Mutations in a minibinder to an Acinetobacter apis protein

The target is the polyketide cyclase / dehydrase and lipid transport protein of Acinetobacter apis, possibly a single domain of it.

Target sequence: MGIQAKRLESDVWSRLMIQVLKNLVHHMKKHLFSATINTQVIIDRPCDQVWQHFQSVSSHPHWNHFLHFDRFPTQVDEQISVTLNHHQHTFKMTPQVTQFSEGLLAWKGKLFIHGLFNGYHQFKCQAINKNSTLFTQSEYFSGLLVPLFYRQVIQPTQAHFEQMNHAFKHYLESHH

Starting minibinder: DDDFVLEIMKLLMELNNNEDDPEKVKEVAQELKRKAKDEKDSSSDGRMKFGAAILEIILSIVLS

Backbone model:
């Protein structure tokens, strides 16, 4: 067992340790430093009408008490002003639109530095049939501060999205 | 009861919203660092200690 054999054995252990570390980092990112909220509601209205009303920011105060838009975006890469109401706190954000098309709006936001706490928010309308729409609202959270925010910010987001979705459904179905 | 978490979120959003004002950024970052250090040193919750420690390190770099 010469010096070359000991070096090769040491190199194998170093590569194994690097791979174990990479696997641990991947596991931590997937299970500790990310979270997904996905909600949906069925609205008994045509998809184009649901989306048209969602785009009508002037109607939002009648049903949307969680998430206020200053104006509806018109293109990808636009930064928009959004105000969130969470418990007794108001949070102002300027997320950047990443997807914008008929029945689809998505944006990304960050707290301070990318990688600390990032949010990827999506609204989607999909026709189930001519008179019925699946309205989906989702968020993917990622970053080093996910564990810090999990119980007080991330978990309550499920209920906030559900309340918003149901309020929108009731508003549309009552006024048509 | 978790005023620390919501206050940290609020202050981090202030950093986002005031990035063009170096004096405000410095003021908010110093307050964040103080709160993070205090929580890191006093909390018995591992998630709180970890998050606070990360914040303290990053804010120390930002303020240097």
């Amino acid at each position: 067992m010469g010096i070359q054999a000991k070096r090769l054995e040491s190199d194998v252990w170093s590569r194994l340790m690097i791979q174990v570390l990479k696997n641990l980092v991947h596991h931590m990112k997937k299970h500790l430093f990310s979270a997904t909220i996905n909600t949906q509601v069925i609205i008994d209205r045509p998809c184009d009408q649901v989306w048209q009303h969602f785009q009508s920011v002037s109607s939002h105060p009648h049903w949307n008490h969680f998430l206020h838009f200053d104006r509806f975006p018109t293109q990808v890469d636009e930064q928009i002003s959004v105000t969130l109401n969470h418990h007794q706190h108001t949070f102002k954000m300027t997320p950047q639109v990443t997807q914008f098309s008929e029945g689809l709006l998505a944006w990304k936001g960050k707290l301070f530095i990318h990688g600390l706490f990032n949010g990827y928010h999506q609204f989607k309308c999909q026709a189930i049939n001519k008179n019925s729409t699946l309205f989906t609202q989702s968020e993917y959270f990622s970053g080093l501060l996910v564990p810090l925010f999990y119980r007080q910010v991330i978990q309550p987001t499920q209920a906030h999205f559900e309340q918003m979705n149901h309020a929108f459904k009731h508003y549309l179905e009552s006024h048509h | 009861d978790d005023d620390f978490v919501l206050e940290i979120m609020k202050l981090l959003m202030e950093l986002n919203n005031n990035e063009d004002d170096p004096e405000k950024v410095k003021e908010v970052a110093q307050e964040l660092k103080r709160k993070a250090k205090d929580e890191k040193d006093s909390s018995s919750d591992g998630r709180m200690k970890f998050g606070a420690a990360i914040l303290e390190i990053i804010l120390s770099i930002v303020l240097s």

Every structure and binding outcome described here is a computational prediction rather than a measurement.

The first mutant, Ile8→Lys + Met13→Glu, is predicted to bind far worse than the starting design, which remains the parent sequence. In the binder's first helix, Ile8 lies against the target's Phe149, and Met13 against its Phe91 and Leu111. The mutant has no reliable bound structure. Placing charges against these nonpolar groups probably carries a desolvation cost, although either mutation could be responsible.

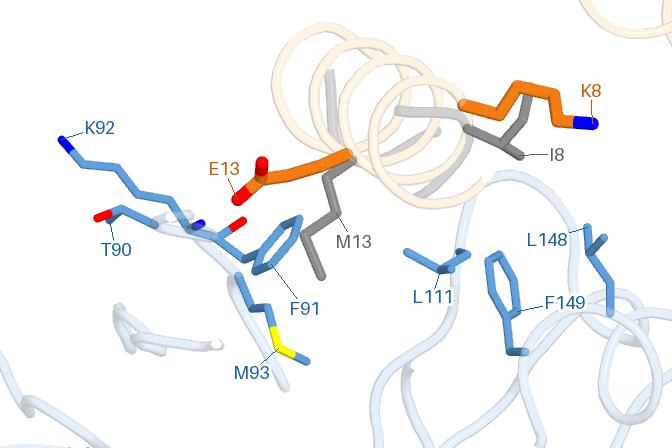
Ile8→Lys + Met13→Glu laid onto the parent's pose, with old side chains in gray, new ones in orange, and target residues including Phe91, Leu111 and Phe149 in blue. Each close-up shows one of several predicted models, with close polar atoms joined by dashes; a bond that most other predictions lack is treated as absent in the text.

Asn16→Ile brings a large predicted loss. Asn16, in the first helix, hydrogen bonds to the target backbone at Lys110 and Phe112 and rests against Leu111. An isoleucine side chain can neither donate nor accept a hydrogen bond, which may be why no convincing complex emerges.

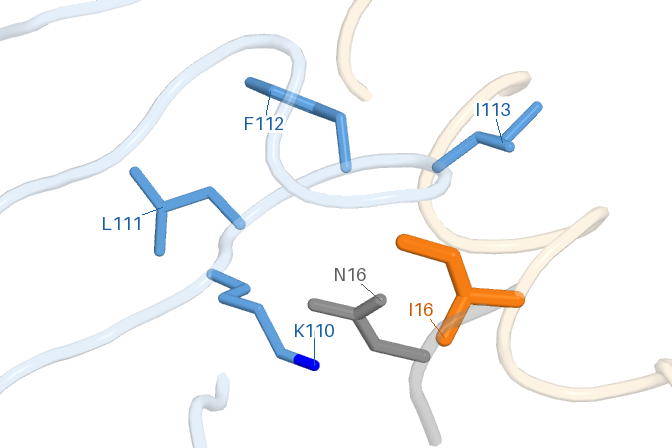
Asn16→Ile with the target's Lys110, Leu111, Phe112 and Ile113.

With Leu15→Phe, also in the first helix, computed binding goes down. Both side chains touch the target's Phe112, but the packing around that ring changes: the binder's Ile58 and Leu59 come into contact with it, while Val62 loses contact. The bulkier residue may disturb an arrangement that leucine already suits.

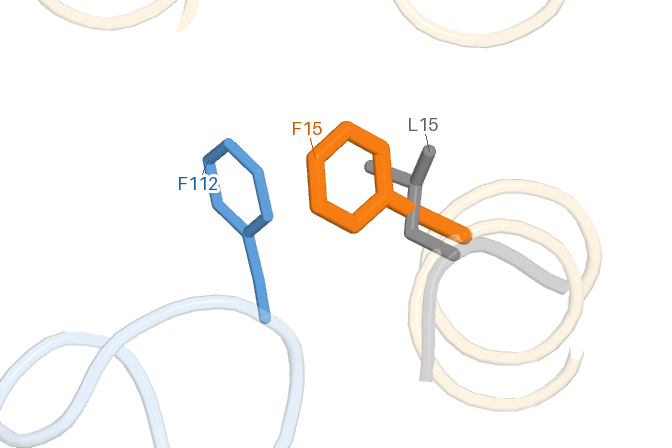
Leu15→Phe with the target's Phe112.

Arg47→Glu leaves predicted binding essentially unchanged, and arginine is kept. Arg47, in the binder's third helix, leans on the target's Pro147, whereas glutamate only grazes Pro147 and Leu148. Since both the charge reversal and the looser contact are tolerated, this side chain appears to contribute little.

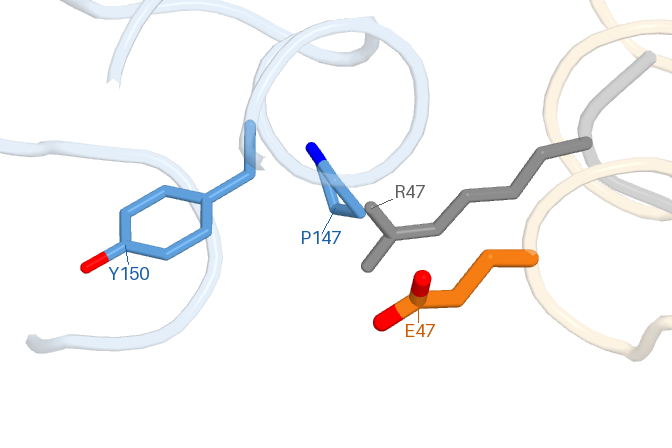
Arg47→Glu with the target's Pro147 and Tyr150.

Gly51→His is predicted to destabilize the complex. In the third helix, Gly51 only brushes the target's Leu145 and Leu148. Histidine reaches Pro147 and Leu148, and the binder's Leu12 picks up the target's Leu116. However, the binder's Phe50, Ile54 and Leu55 lose their respective partners, Phe33, Leu144 and Leu145. The ring seems to act as a wedge, making contacts of its own at its neighbors' expense.

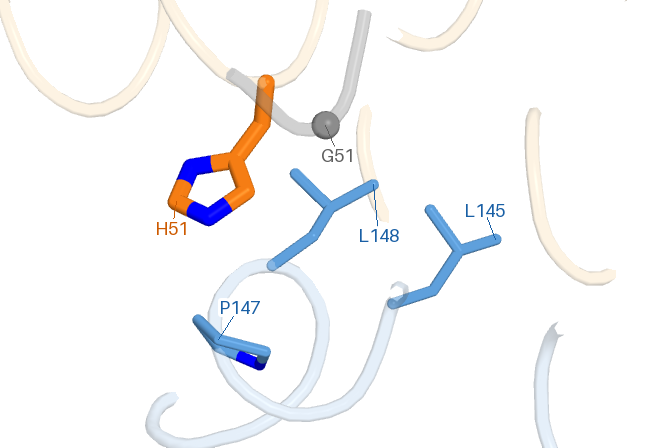
Gly51→His with the target's Leu145, Pro147 and Leu148.

For Val5→Leu, predicted binding is sharply reduced. Val5, early in the first helix, nestles against the target's Leu148, Phe149 and Gln152, and the mutant cannot be placed on the target with confidence. Leucine is just as nonpolar but longer and branched farther out, so the likely problem is shape.

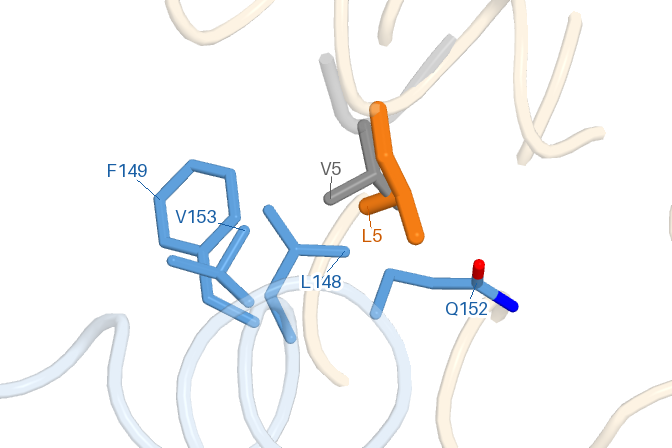
Val5→Leu with the target's Leu148, Phe149, Gln152 and Val153.

Val5→Leu + Leu55→Glu is predicted to bind much worse than the parent sequence and yields no dependable pose. The second mutation puts a carboxylate where the third helix meets the target's Leu145. That looks unfavorable, but Val5→Leu alone causes a large predicted loss, so the effect of the glutamate cannot be read from this mutant.

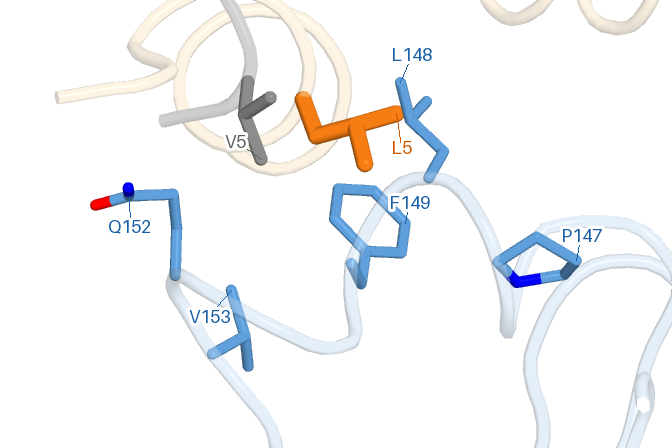
Val5→Leu from the double mutant, laid onto the parent's pose near the target's Leu148, Phe149 and Gln152.

Asp2→Ser + Arg47→Asn makes no appreciable difference to computed binding, and neither mutation is retained. At the start of the first helix, serine sits against the target's Gln152, which aspartate hardly reaches. Asn47 keeps arginine's contact with Pro147. Both positions appear to be peripheral and to accept small polar residues.

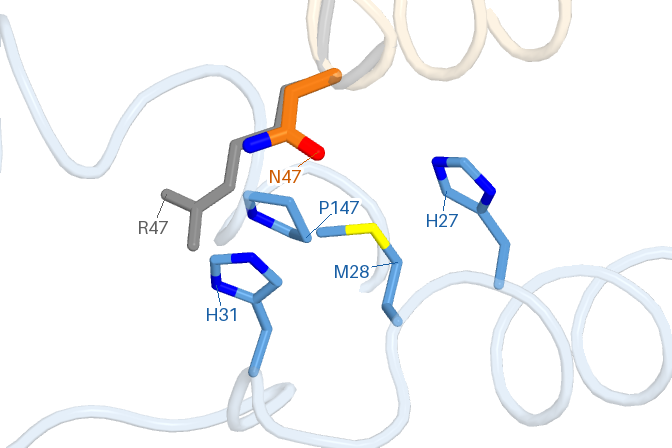
Arg47→Asn, with the old binder laid onto the new pose, near the target's His27, Met28, His31 and Pro147.

A large predicted loss follows Val5→Ile + Leu55→Phe, for which no trustworthy complex is obtained. Isoleucine keeps valine's branching but adds a carbon beside the target's Leu148 and Phe149, while phenylalanine brings a rigid ring to its Leu145. Crowding at either site, or both, could account for the result.

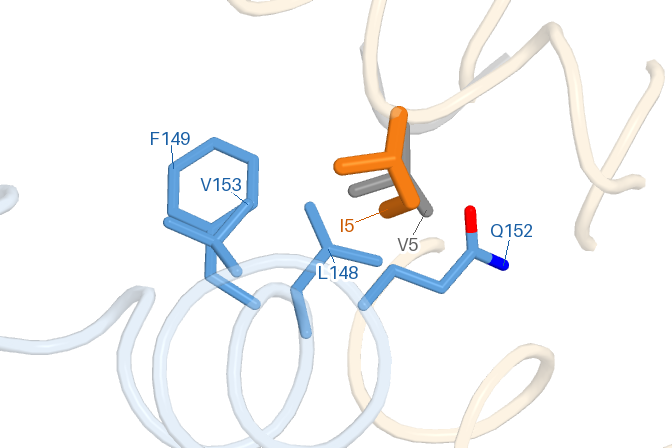
Val5→Ile with the target's Leu148, Phe149, Gln152 and Val153.

Asn16→Gln is predicted to bind better, and this mutant becomes the parent sequence. Glutamine preserves the hydrogen bonds to the target backbone at Lys110 and Phe112, while its packing shifts from Leu111 to Phe112. The extra methylene may let the amide reach its partners more comfortably. Set beside the isoleucine mutant, this suggests that the amide is the essential feature and that its reach can be tuned.

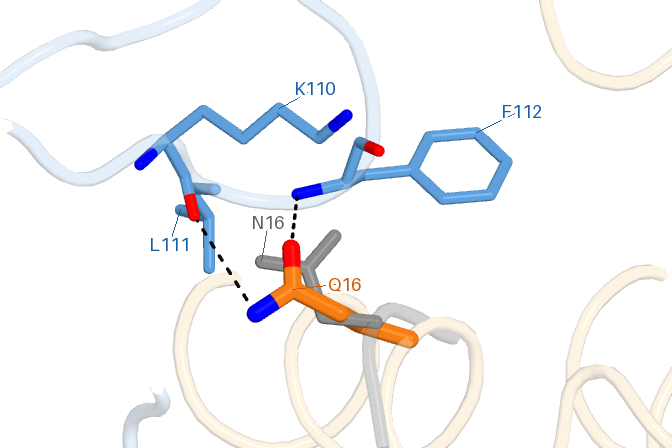
Asn16→Gln with the target's Lys110, Leu111 and Phe112.

Predicted binding is reduced by Asp1→Gln + Ile54→Leu. The backbone of the binder's first residue loses a hydrogen bond to the target's Gln152, and residue 54 trades the target's Leu144 for Phe33. The binder's Phe50 gains contacts with Leu32 and Pro147, and its Ile58 with Leu116, but its Met9 parts from Phe117. The new contacts apparently fail to compensate, and the two mutations cannot be separated.

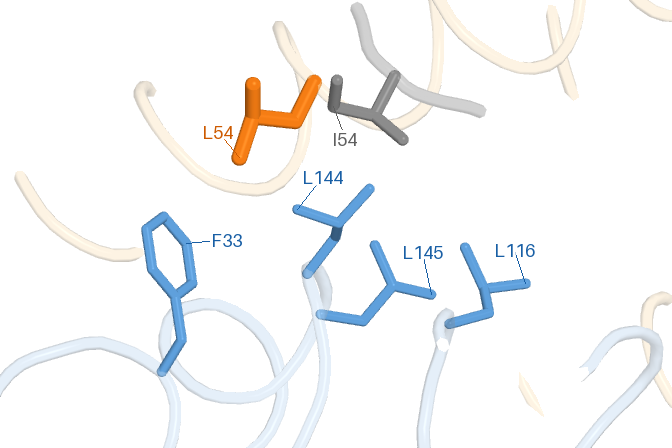
Ile54→Leu with the target's Phe33, Leu116, Leu144 and Leu145.

Leu55→Tyr is predicted to destabilize the complex severely, leaving no well-defined pose. Leu55 normally meets the target's Leu145 in an aliphatic contact. A phenol ring is probably too large for this space, and its hydroxyl may lack a partner. As a single mutation, it shows that position 55 is sensitive in its own right.

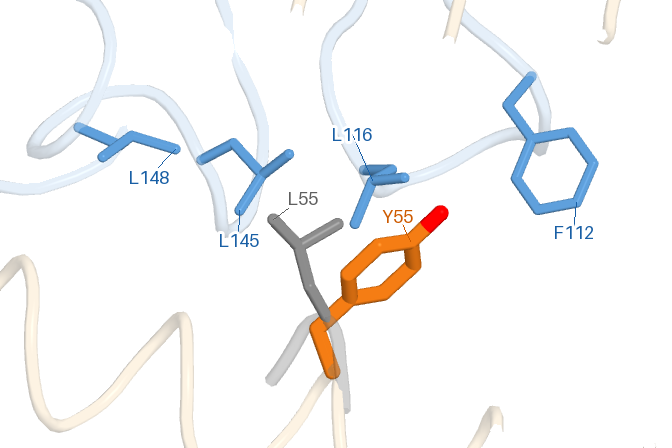
Leu55→Tyr laid onto the parent's pose near the target's Phe112, Leu116, Leu145 and Leu148.

Computed binding goes down steeply with Asp3→His + Ile54→Trp, and the binder's placement becomes uncertain. Asp3, in the first helix, has no persistent contact with the target, whereas Ile54 rests on the target's Leu144. The bulky indole is therefore the likelier cause, though it is not tested alone.

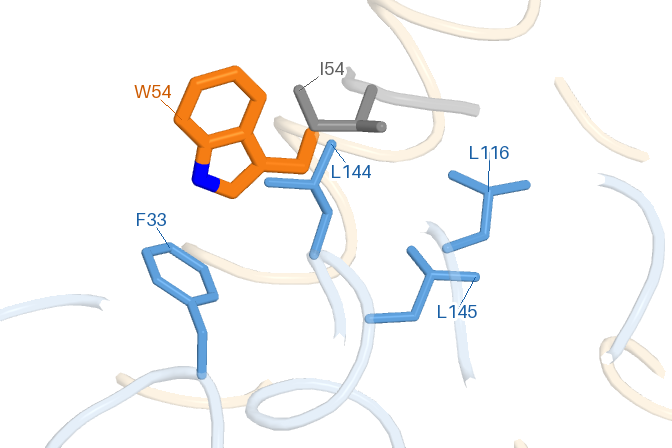
Ile54→Trp with the target's Phe33, Leu116, Leu144 and Leu145.

Gly51→Ser + Ile54→Pro gives a large predicted loss and no credible bound structure. Serine adds a polar group where glycine skims the target's Leu145, and proline replaces the side chain that meets its Leu144. Proline also lacks the backbone NH needed for helical hydrogen bonding and may distort the third helix. Either mutation could contribute.

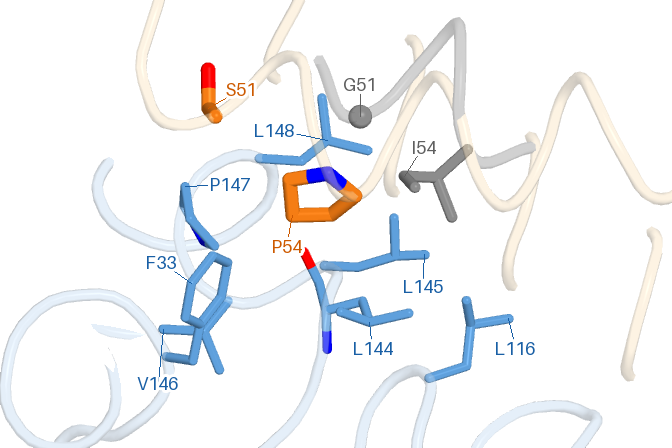
Gly51→Ser + Ile54→Pro laid onto the parent's pose near the target's Phe33, Leu144, Leu145 and Leu148.

With Arg47→Tyr, predicted binding is about the same, so the parent sequence stands. Tyrosine keeps the contact with the target's Pro147, adds one with Leu32, and removes a positive charge close to Arg151. These apparent advantages bring no clear gain, consistent with the tolerance of this position for glutamate and asparagine.

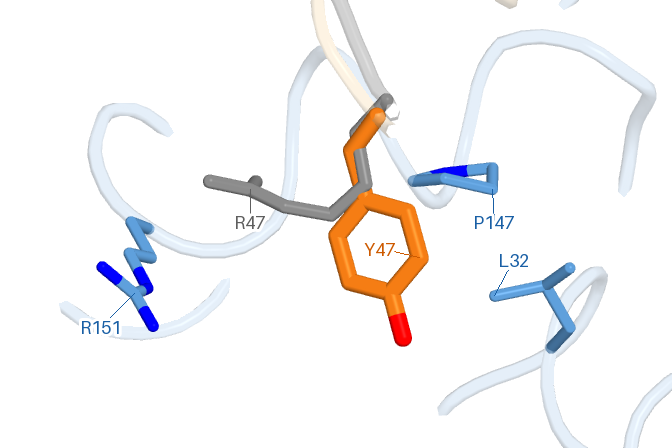
Arg47→Tyr with the target's Leu32, Pro147 and Arg151.

Met9→Phe + Ile54→Val is predicted to stabilize the complex, and both mutations join Gln16 in the parent sequence. In the first helix, Phe9 meets the same target residues as methionine: Phe91, Leu111, Phe117, Phe149 and Val153. A rigid aromatic ring may fill this phenylalanine-rich pocket better than a flexible chain. Val54, though smaller than isoleucine, keeps the target's Leu144 and adds Leu145, perhaps by letting the third helix settle closer. The gain belongs to the pair.

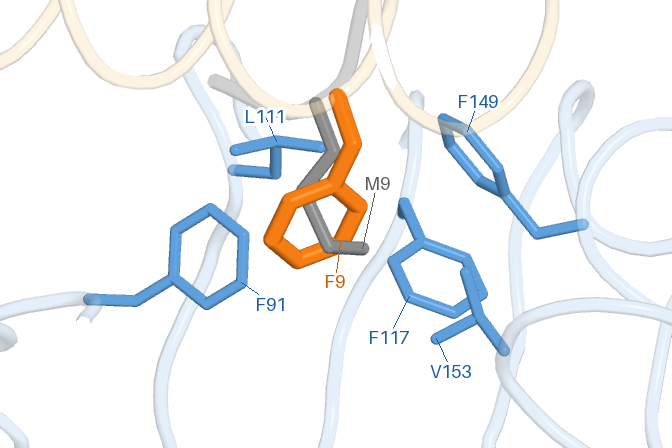
Met9→Phe with the target's Phe91, Leu111, Phe117, Phe149 and Val153.

Val5→Leu + Phe9→Tyr is predicted to bind far worse, with no reliable pose. Leucine again replaces the valine beside the target's Leu148, Phe149 and Gln152, and tyrosine brings a hydroxyl into the nonpolar pocket occupied by Phe9. Burying that hydroxyl could be costly, but the earlier result for Val5→Leu is enough to explain the loss.

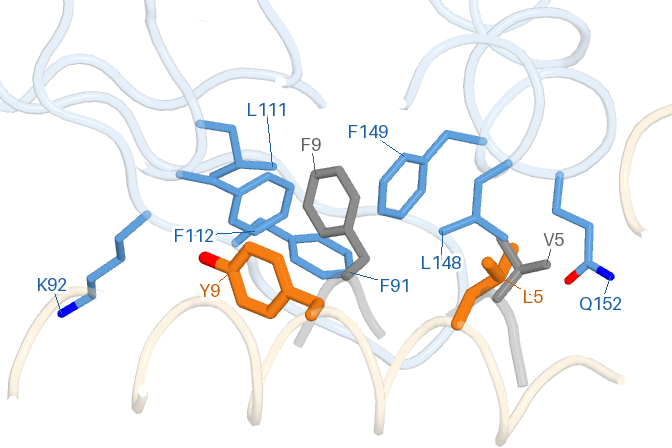
Val5→Leu + Phe9→Tyr with target residues including Phe91, Leu111, Leu148 and Phe149.

Met13→Asn + Met48→Val produces a predicted gain, and both mutations are kept. In the parent sequence, Met13 lies against the target's Phe91, Met93 and Leu111. Asparagine retains only Phe91 of these but hydrogen bonds to the backbone of Lys92, on a target strand. The binder's Asn17 also regains a bond to that backbone which it had in the starting design. Residue 48, in the third helix, hardly touches the target's Leu148 as either methionine or valine. The hydrogen bonds are the more evident explanation, although neither mutation is isolated.

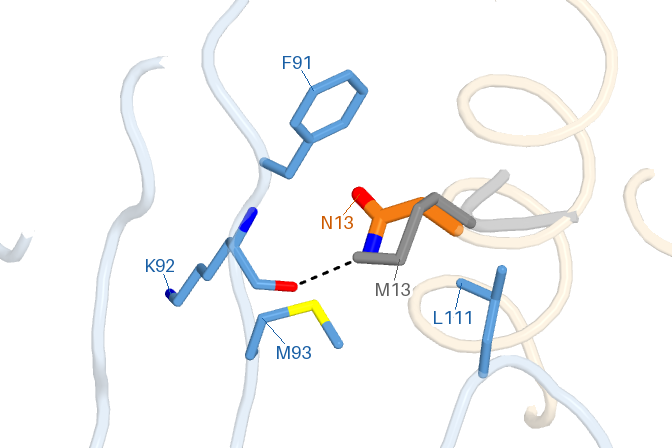
Met13→Asn with the target's Phe91, Lys92, Met93 and Leu111.

The best design overall carries Met9→Phe + Met13→Asn + Asn16→Gln + Met48→Val + Ile54→Val. It is predicted to bind far better than the starting minibinder, and its interface is modelled with confidence.

Final sequence: DDDFVLEIFKLLNELQNNEDDPEKVKEVAQELKRKAKDEKDSSSDGRVKFGAAVLEIILSIVLS

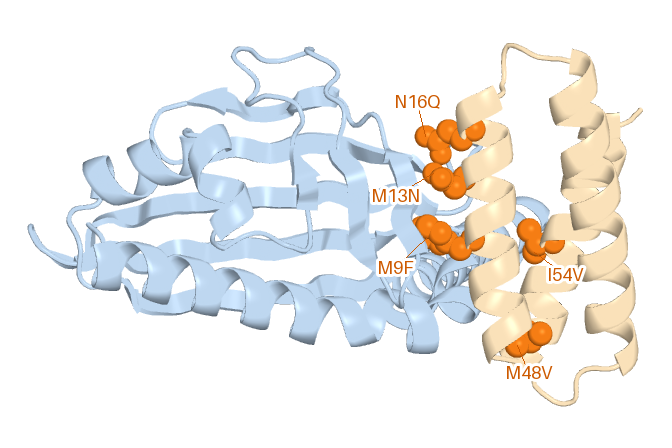
The final complex, with the target in pale blue, the binder in pale orange, and side chains that differ from the start as orange spheres.

Against this target, the predictions favor a closely fitted nonpolar face bordered by neutral amides. On the binder's first helix, Phe9 fills the pocket formed by the target's Phe91, Leu111, Phe117, Phe149 and Val153. Position 5 favors the compact valine, and the aliphatic Ile8, Leu12 and Leu15 cover the target's Phe149, Leu111 and Phe112. Gln16 supplies hydrogen bonds to the target backbone at Lys110 and Phe112, while Asn13 and Asn17 do so at Lys92.

On the third helix, the predictions favor modest size beside the target's Leu144 and Leu145: glycine at 51, valine at 54 and leucine at 55. The binder's Phe50, Ile58 and Val62 extend this face to the target's Phe33, Leu116 and Phe112. Position 47 accepts varied chemistry with little predicted effect.

The clearest things to avoid are larger side chains at binder positions 5, 15, 51 and 55, and loss of the amide at 16. Charges at 8, 13 or 55, and tryptophan or proline at 54, are also suspect, though these appear only in double mutants. Throughout, predicted binding depends more on fit and on satisfied backbone hydrogen bonds than on added bulk.